Side-chain replacements in an antibody against a rubrerythrin domain protein

The target is a rubrerythrin diiron-binding domain-containing protein from unclassified Candidatus Omnitrophota.

Target sequence: MLDRHYKQLWETRFLKILESEKEAFLFYKYLIETNKNLLERTKAKPVLEQIMRDEASHARVACKLIRLVRRKKISEREGGNG

Starting antibody Fv, numbered sequentially along each chain: VH: QVQLVQSGAEVKKPGSSVKVSCKASGGSLSNYELSWVRQAPGQGLEWMGWIFSFFGILNYAQKFQGRVIITADESSNTAYMELNSLKSEDTAVYYCAKEEADLSPSGRFRYGNAFGIWGQGTMVTVSS VL: DIVLTQTPLSLPVSLGDQASISCRSSQSLVNVNGYTALHWYLQKPGQSPKLLIYKVSNRFSGVPDRFSGSGSGTDFTLKISRVEAEDLGVYFCSQYVTDDSITFGAGTKLELK

The predicted pose of the binder on its target:
Amino acid sequence: MLDRHYKQLWETRFLKILESEKEAFLFYKYLIETNKNLLERTKAKPVLEQIMRDEASHARVACKLIRLVRRKKISEREGGNG
Amino acid sequence: QVQLVQSGAEVKKPGSSVKVSCKASGGSLSNYELSWVRQAPGQGLEWMGWIFSFFGILNYAQKFQGRVIITADESSNTAYMELNSLKSEDTAVYYCAKEEADLSPSGRFRYGNAFGIWGQGTMVTVSS
Amino acid sequence: DIVLTQTPLSLPVSLGDQASISCRSSQSLVNVNGYTALHWYLQKPGQSPKLLIYKVSNRFSGVPDRFSGSGSGTDFTLKISRVEAEDLGVYFCSQYVTDDSITFGAGTKLELK
Repeated sequence: MLDRHYKQLWETRFLKILESEKEAFLFYKYLIETNKNLLERTKAKPVLEQIMRDEASHARVACKLIRLVRRKKISEREGGNG
Repeated sequence: QVQLVQSGAEVKKPGSSVKVSCKASGGSLSNYELSWVRQAPGQGLEWMGWIFSFFGILNYAQKFQGRVIITADESSNTAYMELNSLKSEDTAVYYCAKEEADLSPSGRFRYGNAFGIWGQGTMVTVSS
Repeated sequence: DIVLTQTPLSLPVSLGDQASISCRSSQSLVNVNGYTALHWYLQKPGQSPKLLIYKVSNRFSGVPDRFSGSGSGTDFTLKISRVEAEDLGVYFCSQYVTDDSITFGAGTKLELK
């Protein structure tokens, strides 16, 4: 069982990772749209697209971790056995 | 600019299912979070879930977990929401709505996932 | 779920009046990225909702400057400095603090006296 503070801490950490992956994806789309000629000349577009696919994999892992943390039960008892 | 066009109104019997489509034009649907939100007649708005198909991730509102299936088809640029085991209280207008974002260095965080583009709505009536 | 309580539920006005709509949340709306995920929408009769204000106080594109949003913590306000006929409809506040629970207020109907 997780302490309530640790459950919140790790949920927040994984959510921040997930949101960062979503934002990074949009940034790579921005780079591709604003540098079409350079990327064509250098053949760098497939490399950026591979990075975006890696980001998708990371986002899926972050989602799994968030779900695991959210499902963990929190001990709310101080001890209660007498 | 992205536009969202939804399938037409449907009349359904209790216990059946409905599948509403949401076709995007003016941009790829897979690049953004797309949500489904419903509104019963004379009532407020109720979020059902979102899909971000590029990442292959989604979430459902707890109320709809087990009854709703949200999917997307990249080749047709169309998202779908299927609601199963329909009841009369599922009578509502169903909207698809896209998070607002732009292609810029922080263009997703700028709008805080606000729903900037909405479909026209699909009336689903569940009656015996 | 985060509950958003709007007051009033109905707000009768005359054209040219100032209008003020309140949205109170059951908890902080600051998300993991450090911003306050509170948004305002207007739904005119027979239409889809339209985004007015995002992140408390930012007007969306095309929204007139007679609309302003304010607030912090759990208390938020939408103000219309001079109501016009096109402003009539139902106003909703919404929150997107976590990705598994997006909620809306019940709405405030802005209508003519």

All structures and binding outcomes here are computed, and none is measured.

What happens when heavy-chain Glu33Arg reverses a charge in CDR-H1?

Prediction: The candidate is a poorer predicted binder than the starting design. The glutamate forms a salt bridge with target Lys22, although it also lies near the like-charged target Glu19. The arginine version cannot be placed reliably, but a positive charge facing the lysine plausibly turns attraction into repulsion.

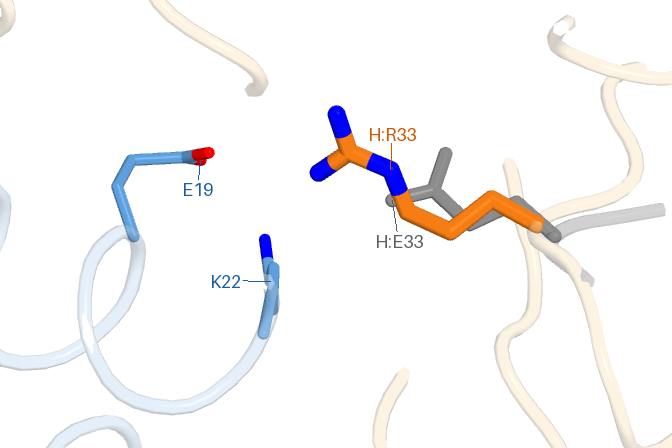
Heavy-chain Glu33Arg with target Glu19 and Lys22, showing the old side chain in gray, the new one in orange and target residues in blue. Here and below, any dashes link polar atoms that lie close in one sampled model; the description keeps to bonds found in a majority of the models.

Can leucine stand in for an aromatic ring in CDR-H2, as in heavy-chain Phe54Leu?

Prediction: This candidate is predicted to bind more weakly. The phenylalanine rests against target Phe25, Met52 and Ala56. Leucine may be too small to cover that hydrophobic patch, though its modelled position is too uncertain to tell.

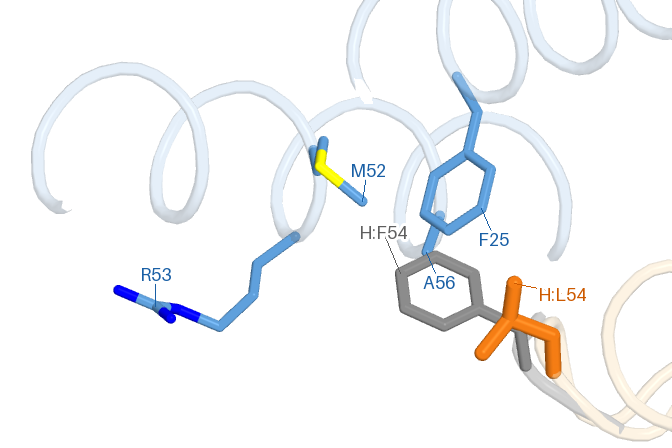
Heavy-chain Phe54Leu with target Phe25, Met52, Arg53 and Ala56.

What does heavy-chain Asn59Leu do by making a polar CDR-H2 position hydrophobic?

Prediction: It gives a poorer predicted binder. The asparagine only grazes target Arg67, and no dependable structure emerges with leucine, so the contacts leave this loss unexplained.

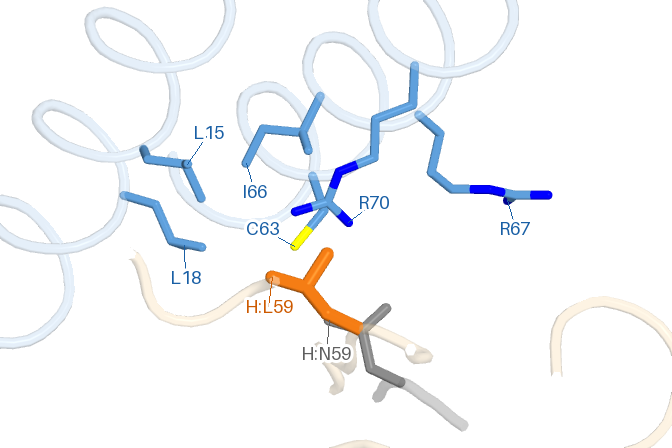
Heavy-chain Asn59Leu with target residues including Cys63, Ile66, Arg67 and Arg70.

How does a larger ring in CDR-H2, heavy-chain Phe55Trp, fare?

Prediction: The antibody is predicted to bind more weakly. The phenylalanine nestles among target Glu21, Lys22, Phe25, Ala56 and Ala59, and its backbone hydrogen-bonds to target Arg60. Such a surrounded site may not suit a bigger ring, but the tryptophan complex is too uncertain to confirm this.

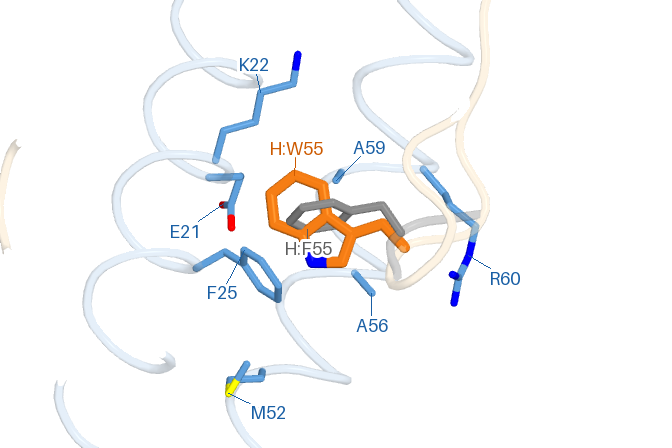
Heavy-chain Phe55Trp with target residues including Glu21, Lys22, Phe25 and Ala56.

What if light-chain Asp99Glu lengthens an acidic side chain in CDR-L3?

Prediction: The result is a poorer predicted binder. The aspartate pairs with target Arg70 while sitting close to the like-charged target Glu19. Glutamate yields no trustworthy placement, but since it keeps the charge, the loss suggests that length matters here.

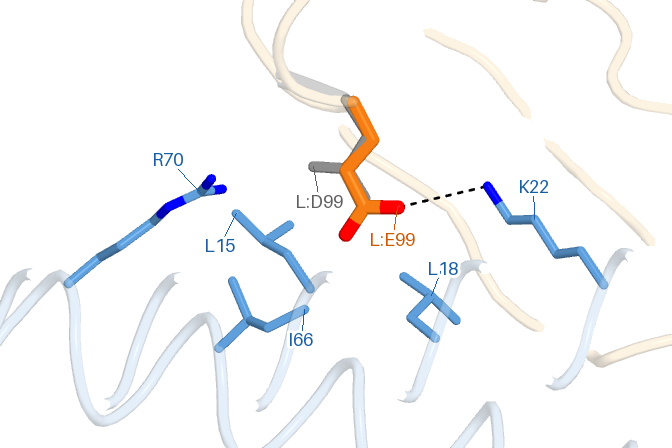
Light-chain Asp99Glu with target residues including Leu15, Lys22 and Arg70.

Does moving a side-chain branch in CDR-H1, with heavy-chain Leu34Ile, make a difference?

Prediction: This candidate is a better predicted binder and becomes the best design so far. Neither residue has a lasting contact with the target, and elsewhere heavy-chain Pro105 loses touch with target Phe27. The contacts do not explain the gain, which might come from a change in how the loop is supported.

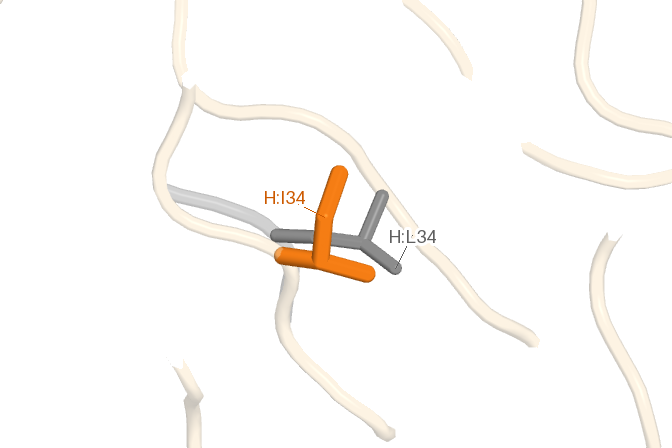
Heavy-chain Leu34Ile, with no target residue near enough to be drawn.

With heavy-chain Ile34 carried forward, what comes of adding bulk to CDR-H3 through heavy-chain Ala101Leu?

Prediction: The candidate is predicted to bind more weakly than the best design so far. The small alanine already reaches target Leu26. Leucine may crowd that spot, although there is no reliable model of its contacts.

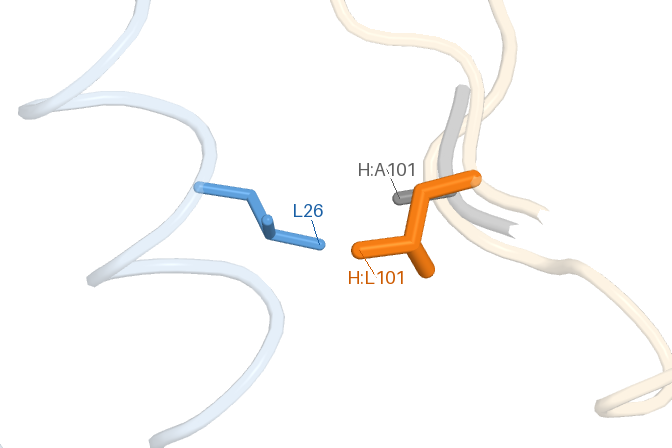
Heavy-chain Ala101Leu with target Leu26.

What follows when light-chain Asp99Ile removes a charge from CDR-L3?

Prediction: It makes a poorer predicted binder. Isoleucine cannot form the aspartate's salt bridge with target Arg70, and its placement is unresolved. Together with the glutamate result, this suggests that the position favors a side chain that is both short and acidic.

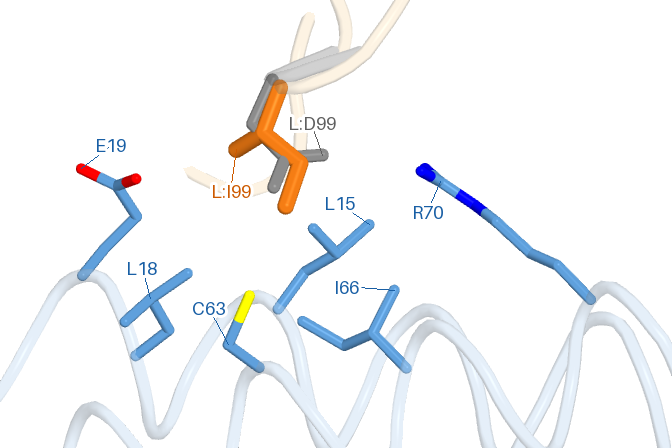
Light-chain Asp99Ile with target residues including Leu15, Glu19 and Arg70.

How does the design respond when heavy-chain Asn31Asp adds a negative charge to CDR-H1?

Prediction: It is predicted to bind more tightly, and the replacement joins heavy-chain Ile34 in the best design so far. The asparagine lies against target Phe25 and Lys29. Aspartate keeps both contacts and adds a salt bridge to that lysine. The likely benefit is a complementary charge gained with almost no change of shape.

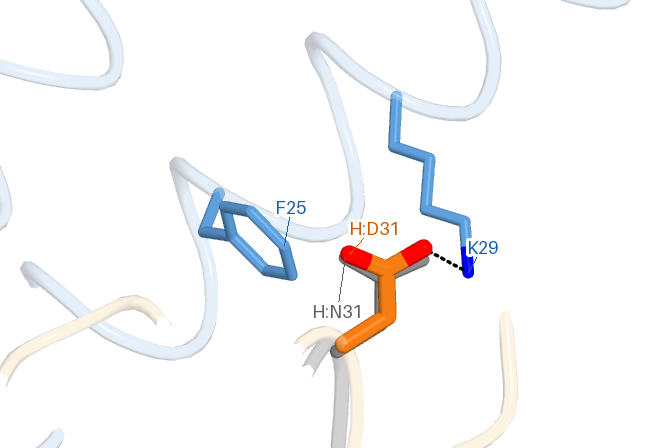
Heavy-chain Asn31Asp with target Phe25 and Lys29.

What does an aromatic ring bring to CDR-H3 in heavy-chain Leu103Tyr?

Prediction: The candidate is a poorer predicted binder. The leucine only brushes target Leu26 and Tyr30, whereas tyrosine presses against both, plus target Lys29 and Glu33. Other heavy-chain residues gain contacts with target Lys22 and Glu23. However, heavy-chain Ala101 loses target Leu26, and heavy-chain Phe109 loses target Leu26 and Phe27. The ring may gain its contacts at the expense of more useful hydrophobic packing by its neighbors.

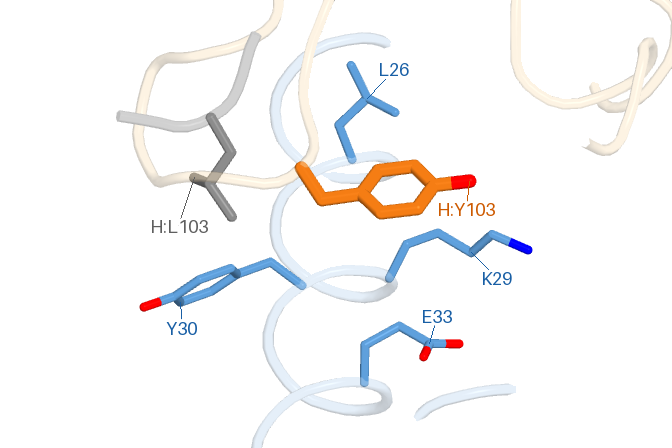
Heavy-chain Leu103Tyr with target Leu26, Lys29, Tyr30 and Glu33.

How does a smaller, more polar ring in CDR-H2, heavy-chain Phe55His, compare?

Prediction: This version is predicted to bind more weakly. Histidine keeps target Phe25, Ala56 and Ala59 and the backbone bond to target Arg60, but no longer reaches target Glu21 or Lys22. Among shifts elsewhere, heavy-chain Phe109 loses target Leu26 and Phe27. Histidine probably fills the site less completely than phenylalanine.

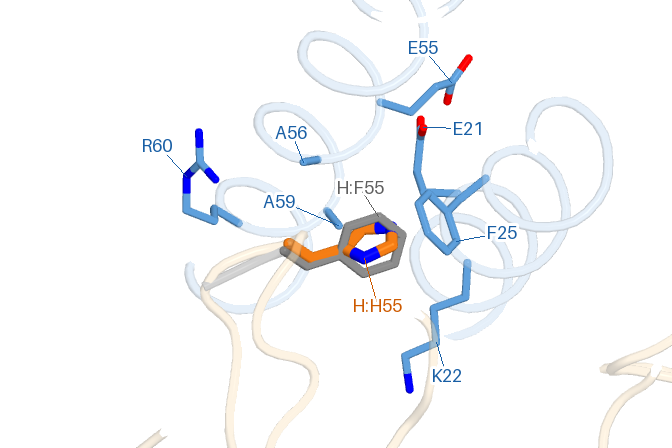
Heavy-chain Phe55His with target residues including Glu21, Lys22, Phe25 and Ala59.

What happens when heavy-chain Tyr111Trp enlarges a ring in CDR-H3?

Prediction: The candidate is a far better predicted binder and becomes the best design so far. The tyrosine touches target Lys22 and Leu26. Tryptophan keeps these, extends to target Glu23 and Phe25, and hydrogen-bonds to the backbone of target Lys22. Heavy-chain Phe52 also gains contact with that lysine. The indole seems to suit this helix by combining a broad packing surface with a hydrogen-bond donor.

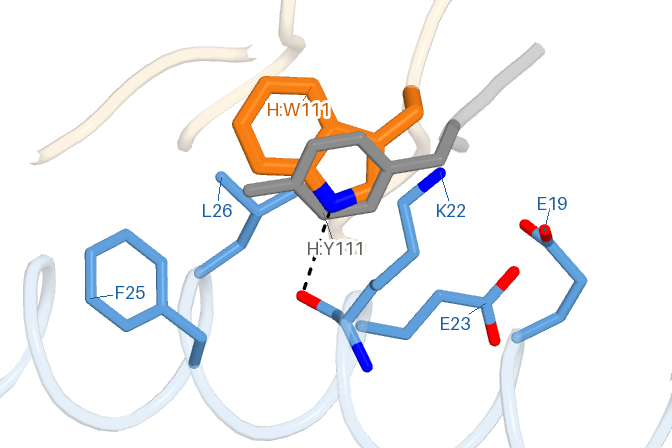
Heavy-chain Tyr111Trp with target Glu19, Lys22, Glu23, Phe25 and Leu26.

With heavy-chain Asp31, Ile34 and Trp111 in place, what does a positive charge from heavy-chain Leu103Arg do in CDR-H3?

Prediction: Predicted binding is about the same, so leucine stays. Arginine preserves the contact with target Leu26 and adds a salt bridge to target Glu33. That pairing may only just repay the cost of restraining a flexible side chain and drawing it out of water.

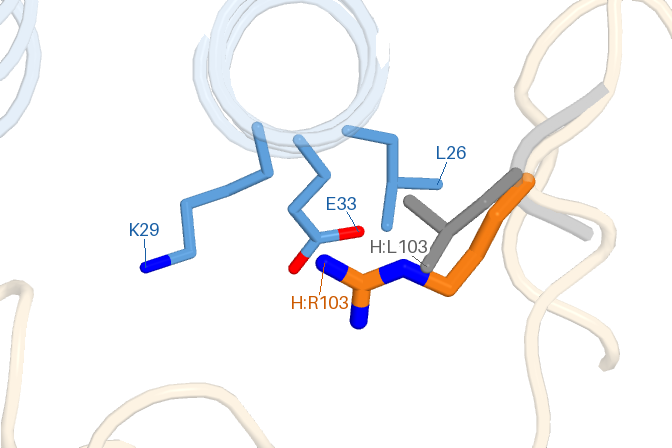
Heavy-chain Leu103Arg with target Leu26, Lys29 and Glu33.

What if heavy-chain Phe55Thr puts a small, branched side chain in CDR-H2?

Prediction: The antibody is predicted to bind far more weakly. Of the phenylalanine's packing partners, threonine retains only target Ala56, though the backbone bond to target Arg60 survives. Among other shifts, heavy-chain Asp31 loses target Phe25 and heavy-chain Phe52 loses target Lys22. The ring appears to be an anchor that the backbone bond cannot make up for.

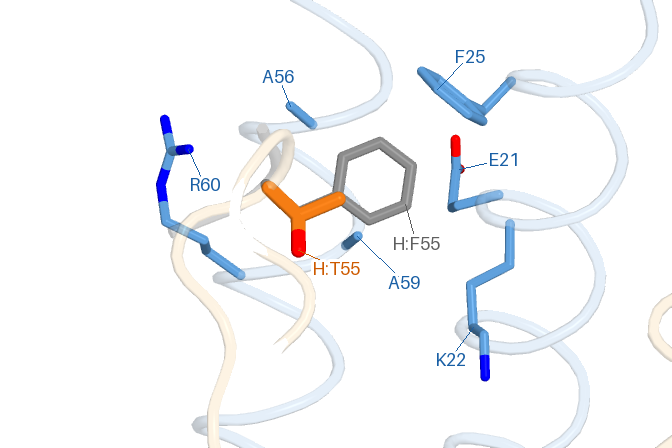
Heavy-chain Phe55Thr with target residues including Lys22, Phe25, Ala56 and Arg60.

How does a polar amide in CDR-H2, from heavy-chain Ile57Gln, affect the design?

Prediction: It produces a far poorer predicted binder. The isoleucine sits against target Arg60 and Cys63. Glutamine keeps only the cysteine contact and forms a hydrogen bond to target Lys22. That lysine loses its salt bridge with heavy-chain Glu33 and its packing with heavy-chain Phe52, and the backbone bond from heavy-chain Phe55 to target Arg60 also disappears. The new hydrogen bond seems to disrupt a more valuable network.

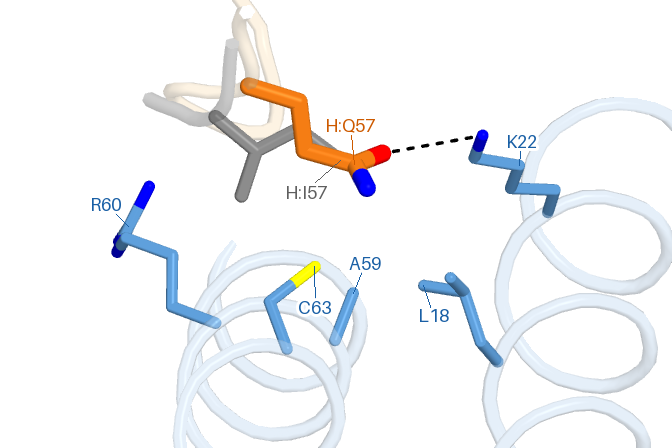
Heavy-chain Ile57Gln with target Leu18, Lys22, Ala59, Arg60 and Cys63.

Does shortening a CDR-H2 side chain with heavy-chain Leu58Val matter?

Prediction: The candidate is predicted to bind more weakly. Both residues hydrogen-bond to target Arg67 through their backbone. Nearby, heavy-chain Ile57 gains target Ala59 while heavy-chain Phe55 loses target Glu21. A small shift of the loop may be responsible, but the contacts offer no clear cause.

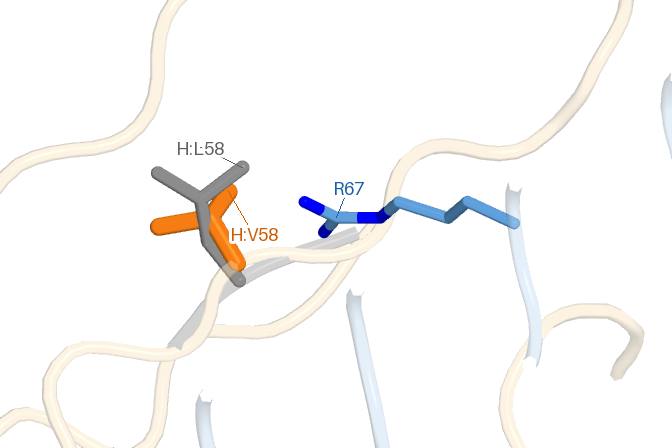
Heavy-chain Leu58Val with target Arg67.

How does heavy-chain Phe55Trp fare in CDR-H2 now that the other heavy-chain loops have changed?

Prediction: It is a far poorer predicted binder than the best design so far. Tryptophan keeps the phenylalanine's contacts, reaches target Glu55 and hydrogen-bonds to the backbone of target Met52. Yet heavy-chain Phe52 loses target Lys22, and heavy-chain Phe54 loses target Ala56. The bigger ring may displace its neighbors, while histidine and threonine seem to leave the site underfilled.

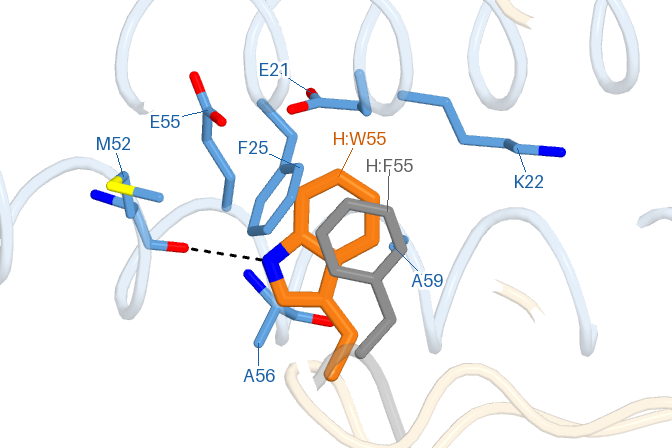
Heavy-chain Phe55Trp with target residues including Lys22, Phe25, Met52 and Glu55.

What comes of trading a CDR-H3 ring for an aliphatic side chain in heavy-chain Phe109Leu?

Prediction: Predicted binding is essentially unchanged, and phenylalanine stays. Leucine holds on to target Leu26 and Tyr30 but not Phe27. Heavy-chain Leu103 and Pro105 also lose their contacts with target Leu26 and Tyr30, respectively. This part of the interface appears to tolerate somewhat less packing.

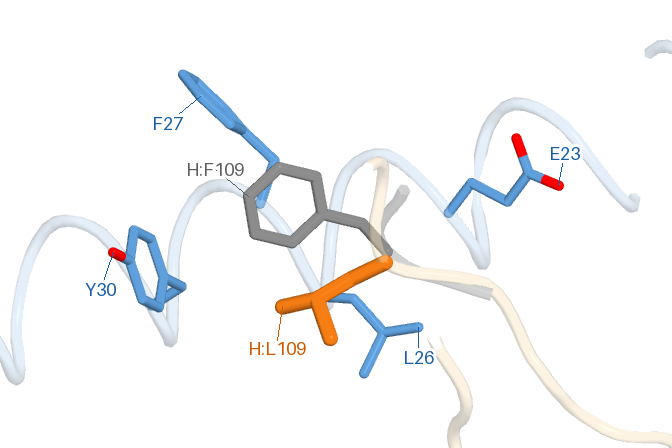
Heavy-chain Phe109Leu with target Glu23, Leu26, Phe27 and Tyr30.

The best design overall carries heavy-chain Asn31Asp, Leu34Ile and Tyr111Trp, with the light chain unchanged. It is predicted to bind far more tightly than the starting design, and its interface is modelled with confidence.

Final sequence: VH: QVQLVQSGAEVKKPGSSVKVSCKASGGSLSDYEISWVRQAPGQGLEWMGWIFSFFGILNYAQKFQGRVIITADESSNTAYMELNSLKSEDTAVYYCAKEEADLSPSGRFRWGNAFGIWGQGTMVTVSS VL: DIVLTQTPLSLPVSLGDQASISCRSSQSLVNVNGYTALHWYLQKPGQSPKLLIYKVSNRFSGVPDRFSGSGSGTDFTLKISRVEAEDLGVYFCSQYVTDDSITFGAGTKLELK

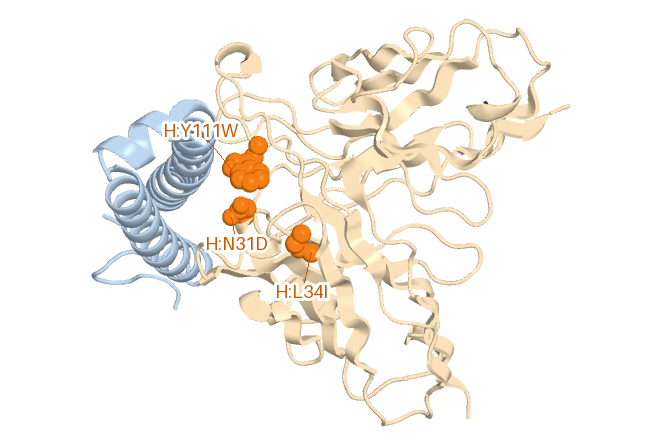
The whole final complex, with the target in pale blue, the antibody in pale orange and the side chains that differ from the start as orange spheres.

Against this target, the predictions favor closely fitted aromatic side chains around target Lys22 and Phe25. Heavy-chain position 111 does much better with tryptophan than tyrosine, whereas heavy-chain position 55 prefers phenylalanine to tryptophan, histidine or threonine. Heavy-chain Phe52, Phe54 and Ile57 extend this hydrophobic surface, and heavy-chain position 101 favors alanine over leucine.

Around that core, the predictions favor acidic residues facing the target's positive charges: heavy-chain Asp31 for target Lys29, heavy-chain Glu33 for target Lys22, and the short light-chain Asp99 for target Arg70. They also prefer heavy-chain Ile34, Leu58 and Asn59, for reasons the contacts leave open. There is some latitude in CDR-H3, where heavy-chain position 103 accepts arginine, though not tyrosine, and position 109 accepts leucine.

The predictions argue against shrinking the CDR-H2 rings, making heavy-chain position 57 polar, or disturbing the established salt bridges. Added bulk or a new hydrogen bond tends to be favored only when neighboring residues keep their own contacts with the target.